Mutating a minibinder against a bacterial CBS domain-containing protein

A phenylalanine on one helix of the target, a bacterial CBS domain-containing protein, sat in the middle of this binding site, with greasy side chains on one side and polar and acidic ones on the other. Everything said here about binding, structures and outcomes alike, was computed rather than measured.

The target sequence was: MKMKIVSEFQPFEDALKIDESFTIEAMVRLFVKYPRIHHLCIMDPEAHLKGLIDRKRLFKAIFSHHVSESSRIHELFTLLTSESAADLMIRHVLTVSPDDSIDSVIETMIRENIYEMPVVDEQKKVLGFLSSAMILKEWLSEQKGS

The starting binder, 75 residues long, was: GKIDLKLLAQMIYEGKQNGDREIYREMRALNREVKRENREREERGEPPSEELSEEQLERLYEIQERLYEKLEARQ

Folding the sequences together gives this model.
């Protein structure tokens, strides 16, 4: 990528923002209603990002009796006993800023095996998501210009 | 370890559906305790623990024994 930064990939993909009190069922209804959305951002009362729930995690929580022995025991307990977004959310969210280089984001995505990341500004507000698909689309446009 | 995670998961799932929530509540309470302890460690600058304490493991074994007793009683 030709020395691009995250802010050049606007508009970012939409983020659904909820509070931590949302029930499992309420979160399922959101994913059913918005099938293109892969993540829910859990916001505190000041609208700062507190945690993240992706659709795969919610799926595992609902069907946790199928989760294999390869899962850590603590993770399995969380999946089995979650009732709300507060219970289920990942609290240590890897994020990117609008000023980050795309090369550093690509490195992080590959290293952490995470291919959609929330874009968060200096005021801790979620601007949306940067996905690997958006990066690949730009890569394709650069091949055509060659 | 002799913890049968598949049995635990299945029985907790069934209990949650059937309203038989005693074991579910015990597992939830255990998990909340573990998560609270790990947050306290992080506040002190310590890494989260990957292991359950002896007391927590013993509690888990007792839960599993009750599950085996319930399964035998179904026959």
């Amino acid at each position: 990528m030709k020395m691009k930064i995250v802010s050049e990939f606007q508009p970012f993909e939409d983020a659904l923002k909820i509070d931590e009190s949302f029930t499992i069922e309420a979160m399922v209804r959101l994913f059913v209603k918005y099938p293109r959305i892969h993540h829910l951002c859990i916001m505190d009362p000041e609208a700062h990002l507190k945690g993240l729930i992706d659709r795969k995690r919610l799926f595992k929580a609902i069907f946790s009796h199928h989760v294999s022995e390869s899962s850590r025991i603590h993770e399995l307990f969380t999946l089995l006993t979650s009732e709300s977004a507060a219970d289920l959310m990942i609290r240590h969210v890897l994020t990117v800023s609008p000023d980050d280089s795309i090369d550093s984001v690509i490195e992080t995505m590959i290293r952490e095996n995470i291919y959609e990341m929330p874009v968060v500004d200096e005021q801790k507000k979620v601007l949306g998501f940067l996905s690997s698909a958006m990066i690949l689309k730009e890569w394709l446009s650069e091949q055509k210009g060659s | 370890g002799k913890i049968d995670l598949k049995l635990l998961a299945q029985m907790i799932y069934e209990g949650k559906q059937n309203g038989d929530r005693e074991i579910y509540r015990e597992m939830r309470a255990l998990n909340r305790e573990v998560k609270r302890e790990n947050r306290e460690r992080e506040e002190r600058g310590e890494p989260p623990s990957e292991e359950l304490s002896e007391e927590q493991l013993e509690r888990l074994y007792e839960i599993q024994e009750r599950l085996y007793e319930k399964l035998e009683a179904r026959q």

That phenylalanine, target F77, lay against the binder's second and third helices. The first helix covered target I73, L76 and L80, while the second also reached target T81, E83 and D87. Every variant was made from the incumbent, meaning the best design so far, and all mutated positions belong to the binder.

The first variant changed N to H at position 31 and K to M at position 35, both in the second helix. N31 had rested on target F77 and hydrogen-bonded to T78, and K35 had bonded to the backbone of target D87. It underperformed in silico, and no reliable binding pose emerged. Methionine cannot donate lysine's hydrogen bond, though either mutation could have been responsible.

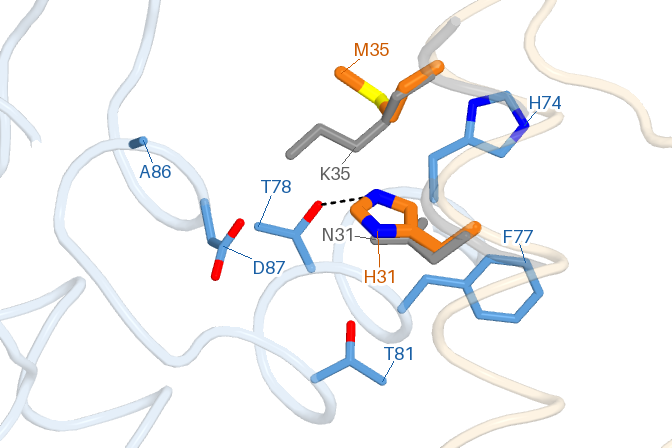
N to H at position 31 and K to M at position 35 near target F77, T78 and D87, with old side chains gray, new ones orange and target residues blue. Each close-up shows one of several predicted models, with close polar atoms joined by dashes; only those that persist from model to model count as bonds in the text.

Next, N to Y at position 31 was paired with E to Y at position 42, where the glutamate had hydrogen-bonded to target H92. Computed binding went down, and the binder could not be placed with confidence. Tyrosine may have been too bulky for the asparagine's spot beside target F77.

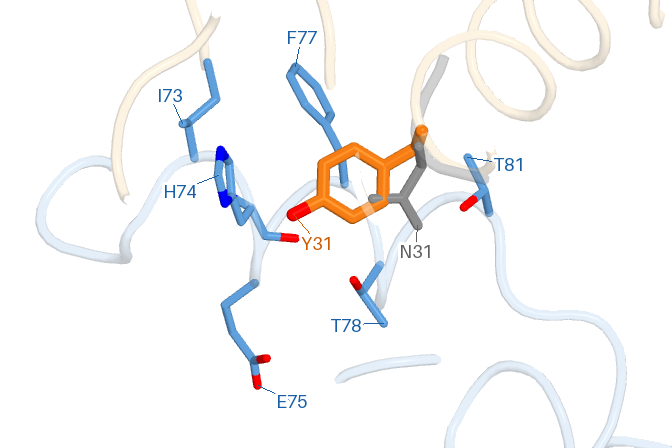
N to Y at position 31, near target H74, F77 and T78.

I to F at position 12 altered a first-helix contact with target L80, while N to D at position 38 altered a residue with no lasting contact. The pair was predicted to be damaging. The pose was uncertain, so poor accommodation of the ring is only a guess.

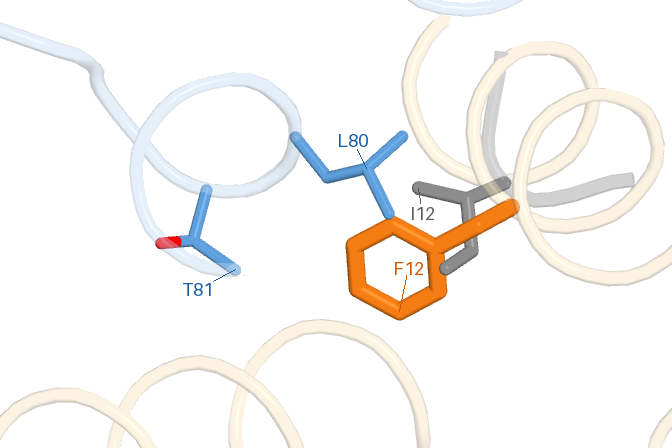
I to F at position 12, beside target L80 and T81.

K to Y at position 35 and E to D at position 42 replaced the hydrogen-bond partners of target D87 and H92. The variant underperformed in silico and had no well-defined placement. A rigid ring and a shorter acid might each have struggled to reach the old partner.

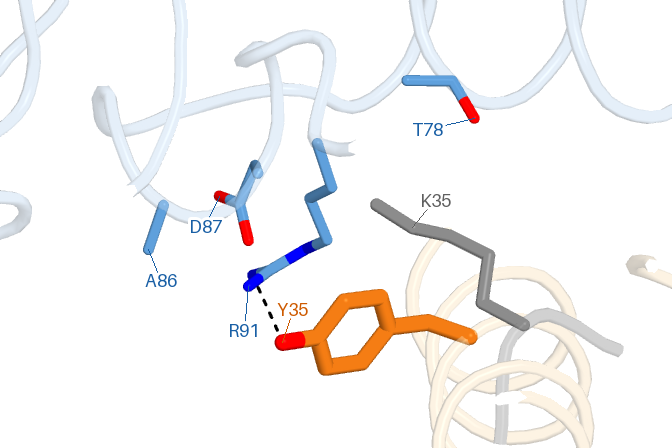
K to Y at position 35, near target D87 and R91.

A to L at position 9 and M to F at position 27 enlarged residues that touched target L80 and F77, respectively. This was predicted to be tolerated, with no real gain, so the starting design remained the incumbent. L9 now met target F77, and F27 spread over target F77, L80 and T81. Extra contact alone was apparently not enough.

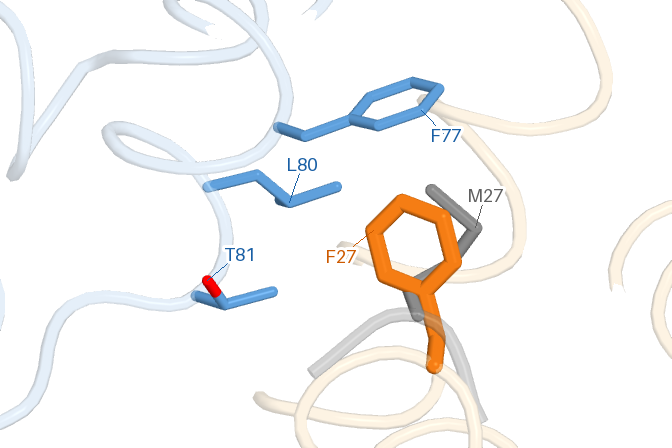
M to F at position 27, with target F77, L80 and T81.

R to S at position 28 came with R to Y at position 39. R28 had bonded to the backbone of target T81 and formed salt bridges with E83 and D87, whereas R39 sat near a like charge, target R91. Computed binding went down, leaving no dependable pose. Losing the R28 network probably outweighed any relief from repulsion.

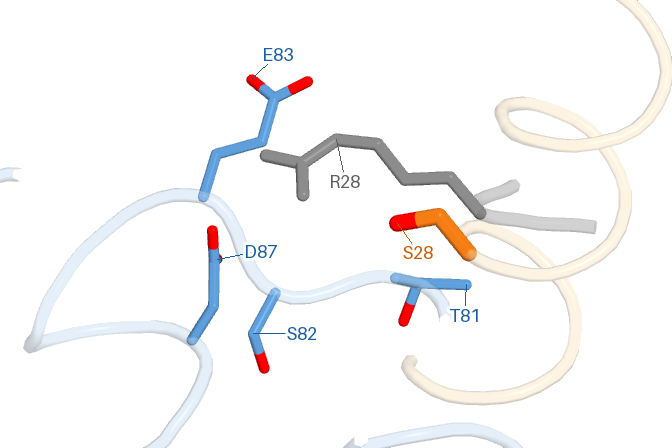
R to S at position 28, near target T81, E83 and D87.

Another variant combined R to E at position 28 with R to Q at position 32, whose arginine had also paired with target D87. It was predicted to be damaging, and the complex was poorly defined. Removing positive charges and facing the target's acidic patch with a glutamate was the likely cause.

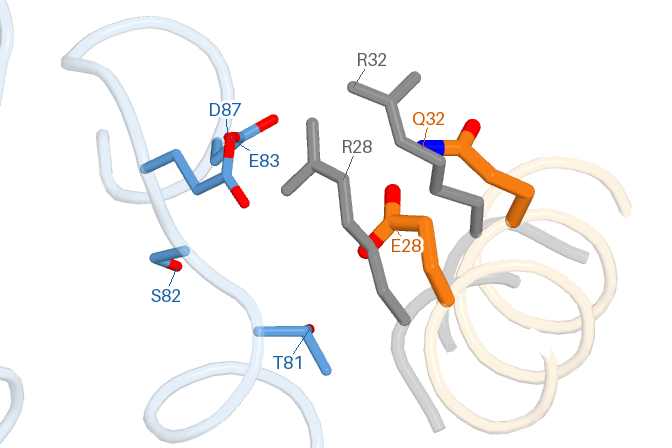
R to E at position 28 and R to Q at position 32, near target E83 and D87.

I to L at position 12, against target L80, was tried with L to I at position 30, which had no consistent partner. The variant underperformed in silico. No trustworthy pose was available to explain why such conservative swaps mattered.

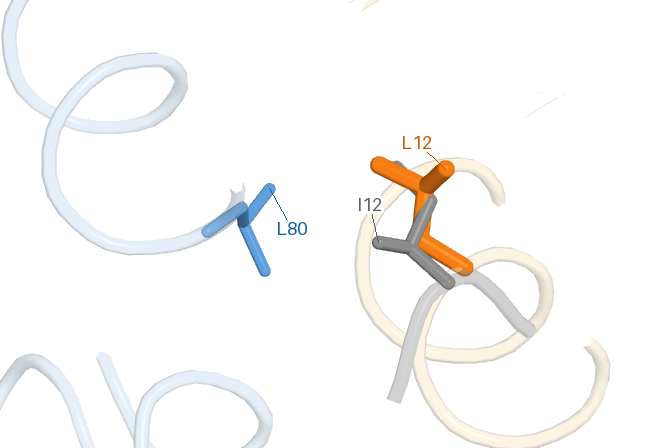
I to L at position 12, beside target L80.

M to V at position 27 and V to F at position 34 changed second-helix residues lying on target F77 and H74, respectively. The modelled interface improved greatly, and this variant became the incumbent. V27 touched target T81 as well as F77, F34 stayed on target H74, and binder N31 gained a hydrogen bond to that histidine's backbone. A compact valine may have let the helices settle together, and a ring may have covered the histidine better, but neither mutation was tested alone.

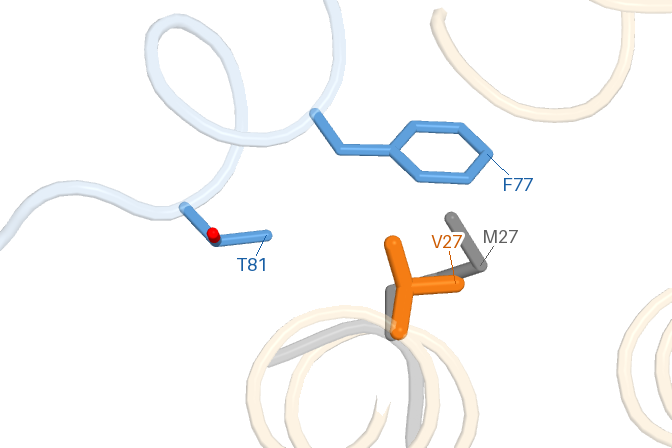
M to V at position 27, with target F77 and T81.

On that background came L to T at position 5 and N to Q at position 31. L5 had lain against target E69, I73, L76 and F77, and N31 had bonded to target H74 and T78. Computed binding went down. Q31 kept those bonds, but T5 reached only target I73 and L76. Reduced hydrophobic cover could explain this, as could the longer amide.

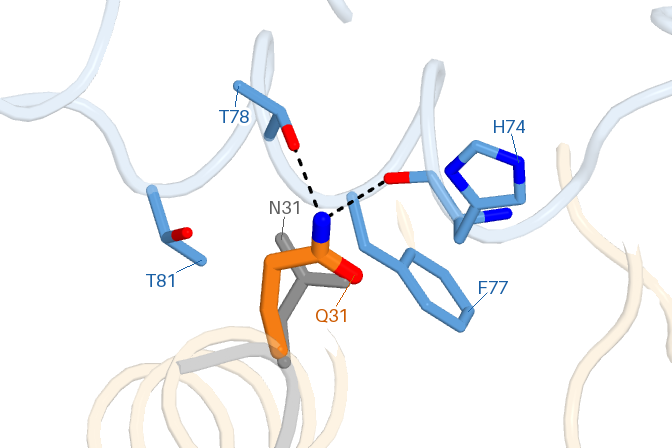
N to Q at position 31, near target H74, F77 and T78.

L to K at position 5 replaced the same leucine, while V to M at position 27 reverted the valine on target F77 and T81. The modelled interface deteriorated. K5 bonded to the backbone of target E69 and S71, but M27 missed target T81, and binder N31 lost its bond to target H74. Either a charge beside greasy residues or the longer methionine may have offset the new bonds.

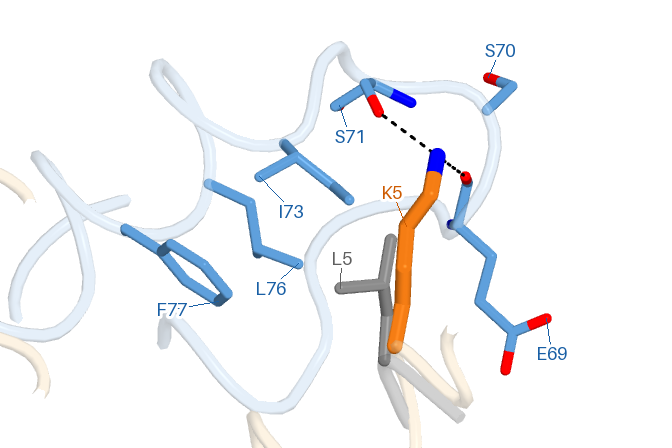
L to K at position 5, near target E69, S71, I73 and L76.

R to Y at position 28 and K to R at position 35 changed residues that had engaged target T81, E83 and D87. The variant underperformed in silico. Y28 touched only target T81, and binder R32 lost its salt bridge, although binder R21 found one with target E83. R35 kept the backbone bond to target D87 but approached the positive R91. Poorer charge matching seemed the likely reason.

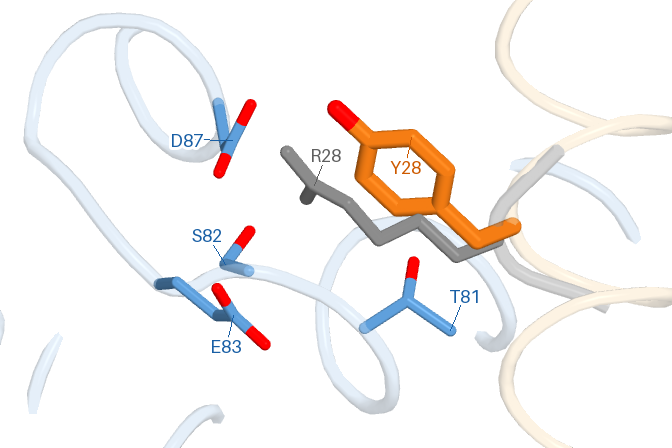
R to Y at position 28, with target T81, E83 and D87.

In the first helix, K to M at position 6 changed a residue without a regular contact, and Y to V at position 13 removed a ring from target H65. These were predicted to be tolerated, but brought no advantage and were not kept. M6 reached target E69, while V13 only grazed target H65 and L80. Perhaps the ring contributed little, or the methionine compensated.

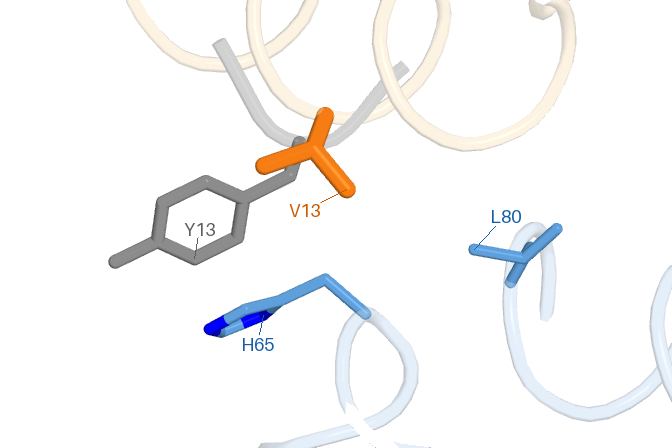
Y to V at position 13, near target H65 and L80.

S to A at position 49, a loop site without a stable target contact, accompanied L to V at position 60, where the third helix met target F77. The variant outperformed the incumbent in silico and replaced it. A49 remained unengaged and V60 still met target F77. Binder L52 gained contact with target H74, while binder L5 left target F77. The smaller valine may have let the loop sit closer, though the alanine could also have helped.

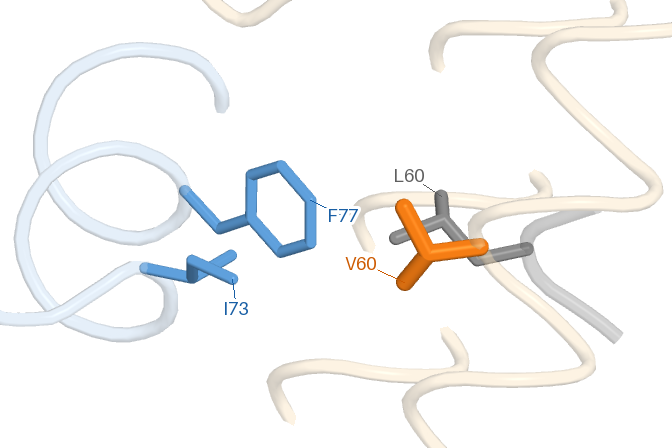
L to V at position 60, with target I73 and F77.

N to W at position 31 was then combined with L to F at position 52. In the new incumbent, N31 touched target F77 and bonded to T78, and L52 lay on target I73, H74 and F77. Computed binding went down sharply. W31 kept the bond and spread onto target H74 and T81, while F52 lost target H74. Binder I12, V27 and E42 also lost interactions, suggesting that the added bulk had shifted the binder.

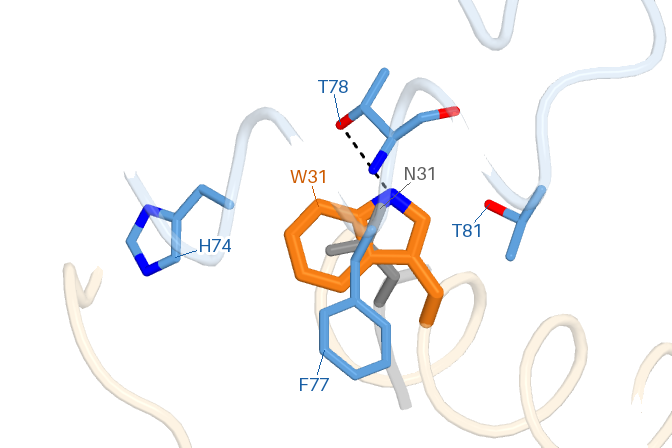
N to W at position 31, among target H74, F77, T78 and T81.

N to W at position 31 was also paired with Q to N at position 64, a third-helix site with no persistent contact. This was predicted to be severely damaging. W31 bonded to target T78, but binder R32 lost its salt bridge and binder E42 its hydrogen bond. Binder K35 traded its backbone bond to target D87 for a salt bridge. The indole plausibly disturbed the second helix's seating.

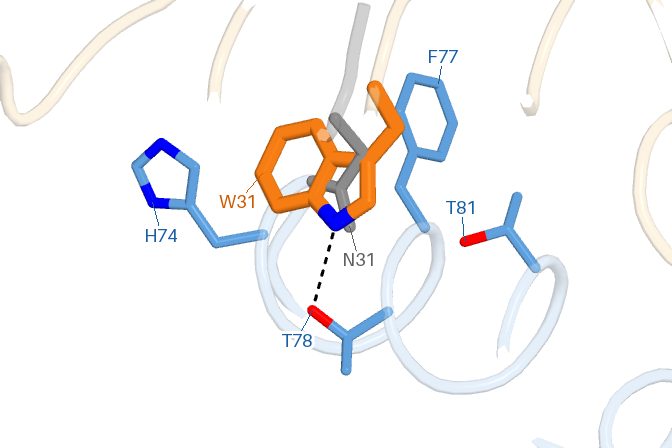
N to W at position 31, beside target H74, F77 and T78.

N to A at position 18, a first-helix site with no settled partner, was tried alongside N to W at position 31. The modelled interface deteriorated markedly. W31 made broad contact, but binder I12 and V27 came off target L80 and T81, and binder K35 lost its backbone bond. The ring may have acted as a wedge.

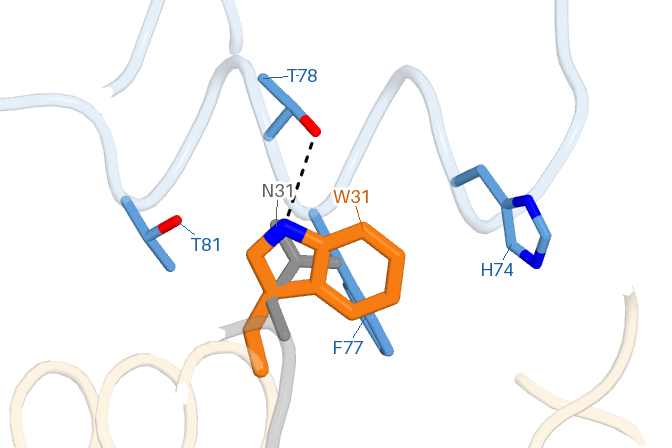
N to W at position 31, near target F77, T78 and T81.

K to E at position 35, replacing the donor to the backbone of target D87, likewise joined N to W at position 31. The variant underperformed badly in silico. W31 bonded to target T78, which E35 merely brushed, and binder L52 left target H74. An acid near target D87 was probably unhelpful, but the large drop in every W31 variant pointed to tryptophan as the shared cause.

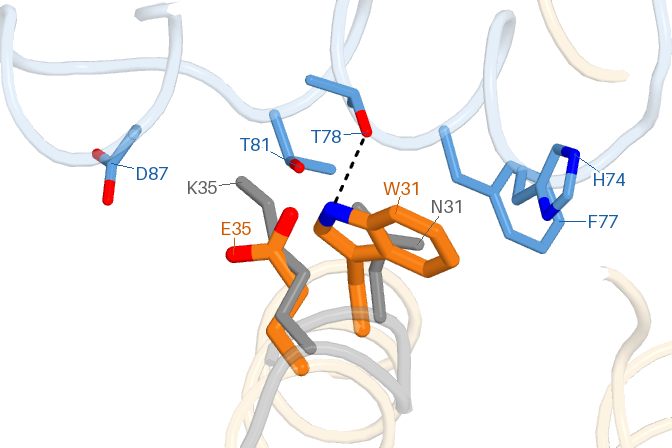
N to W at position 31 and K to E at position 35, near target F77, T78 and D87.

The best design overall carried M to V at position 27, V to F at position 34, S to A at position 49 and L to V at position 60. It far outperformed the start in silico, and its confidently modelled interface included a new salt bridge from binder E50 to target R72.

Its sequence was: GKIDLKLLAQMIYEGKQNGDREIYREVRALNREFKRENREREERGEPPAEELSEEQLERVYEIQERLYEKLEARQ

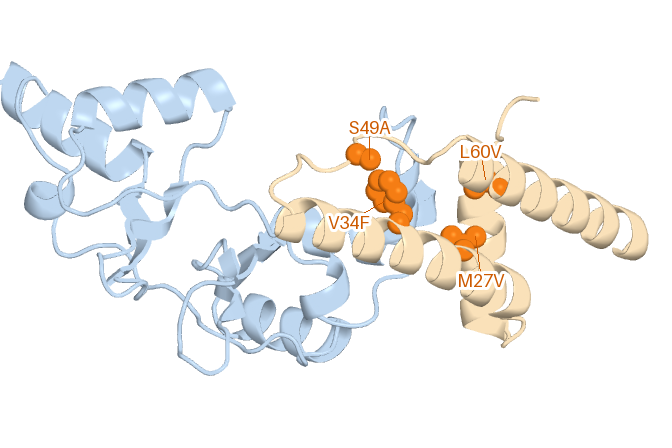
The final complex, with the target pale blue, the binder pale orange and side chains that differ from the start as orange spheres.

The predictions favored a binder that surrounded target F77 with modest aliphatic side chains, here L8, V27, L52 and V60, and offered target H74 an aromatic ring at position 34. They also favored keeping binder L5 on target I73 and L76, and binder I12 on target L80. On the polar side, they favored arginines at positions 28 and 32 facing target E83 and D87, a lysine at position 35 for the backbone of target D87, and a small asparagine at position 31 for target T78.

Because mutations came in pairs, these single-position preferences remain inferences. The things to avoid appeared to be removing positive charge opposite the acidic patch, putting polar residues at position 5, and above all enlarging position 31, where tryptophan gained local contacts while the modelled interface lost others elsewhere.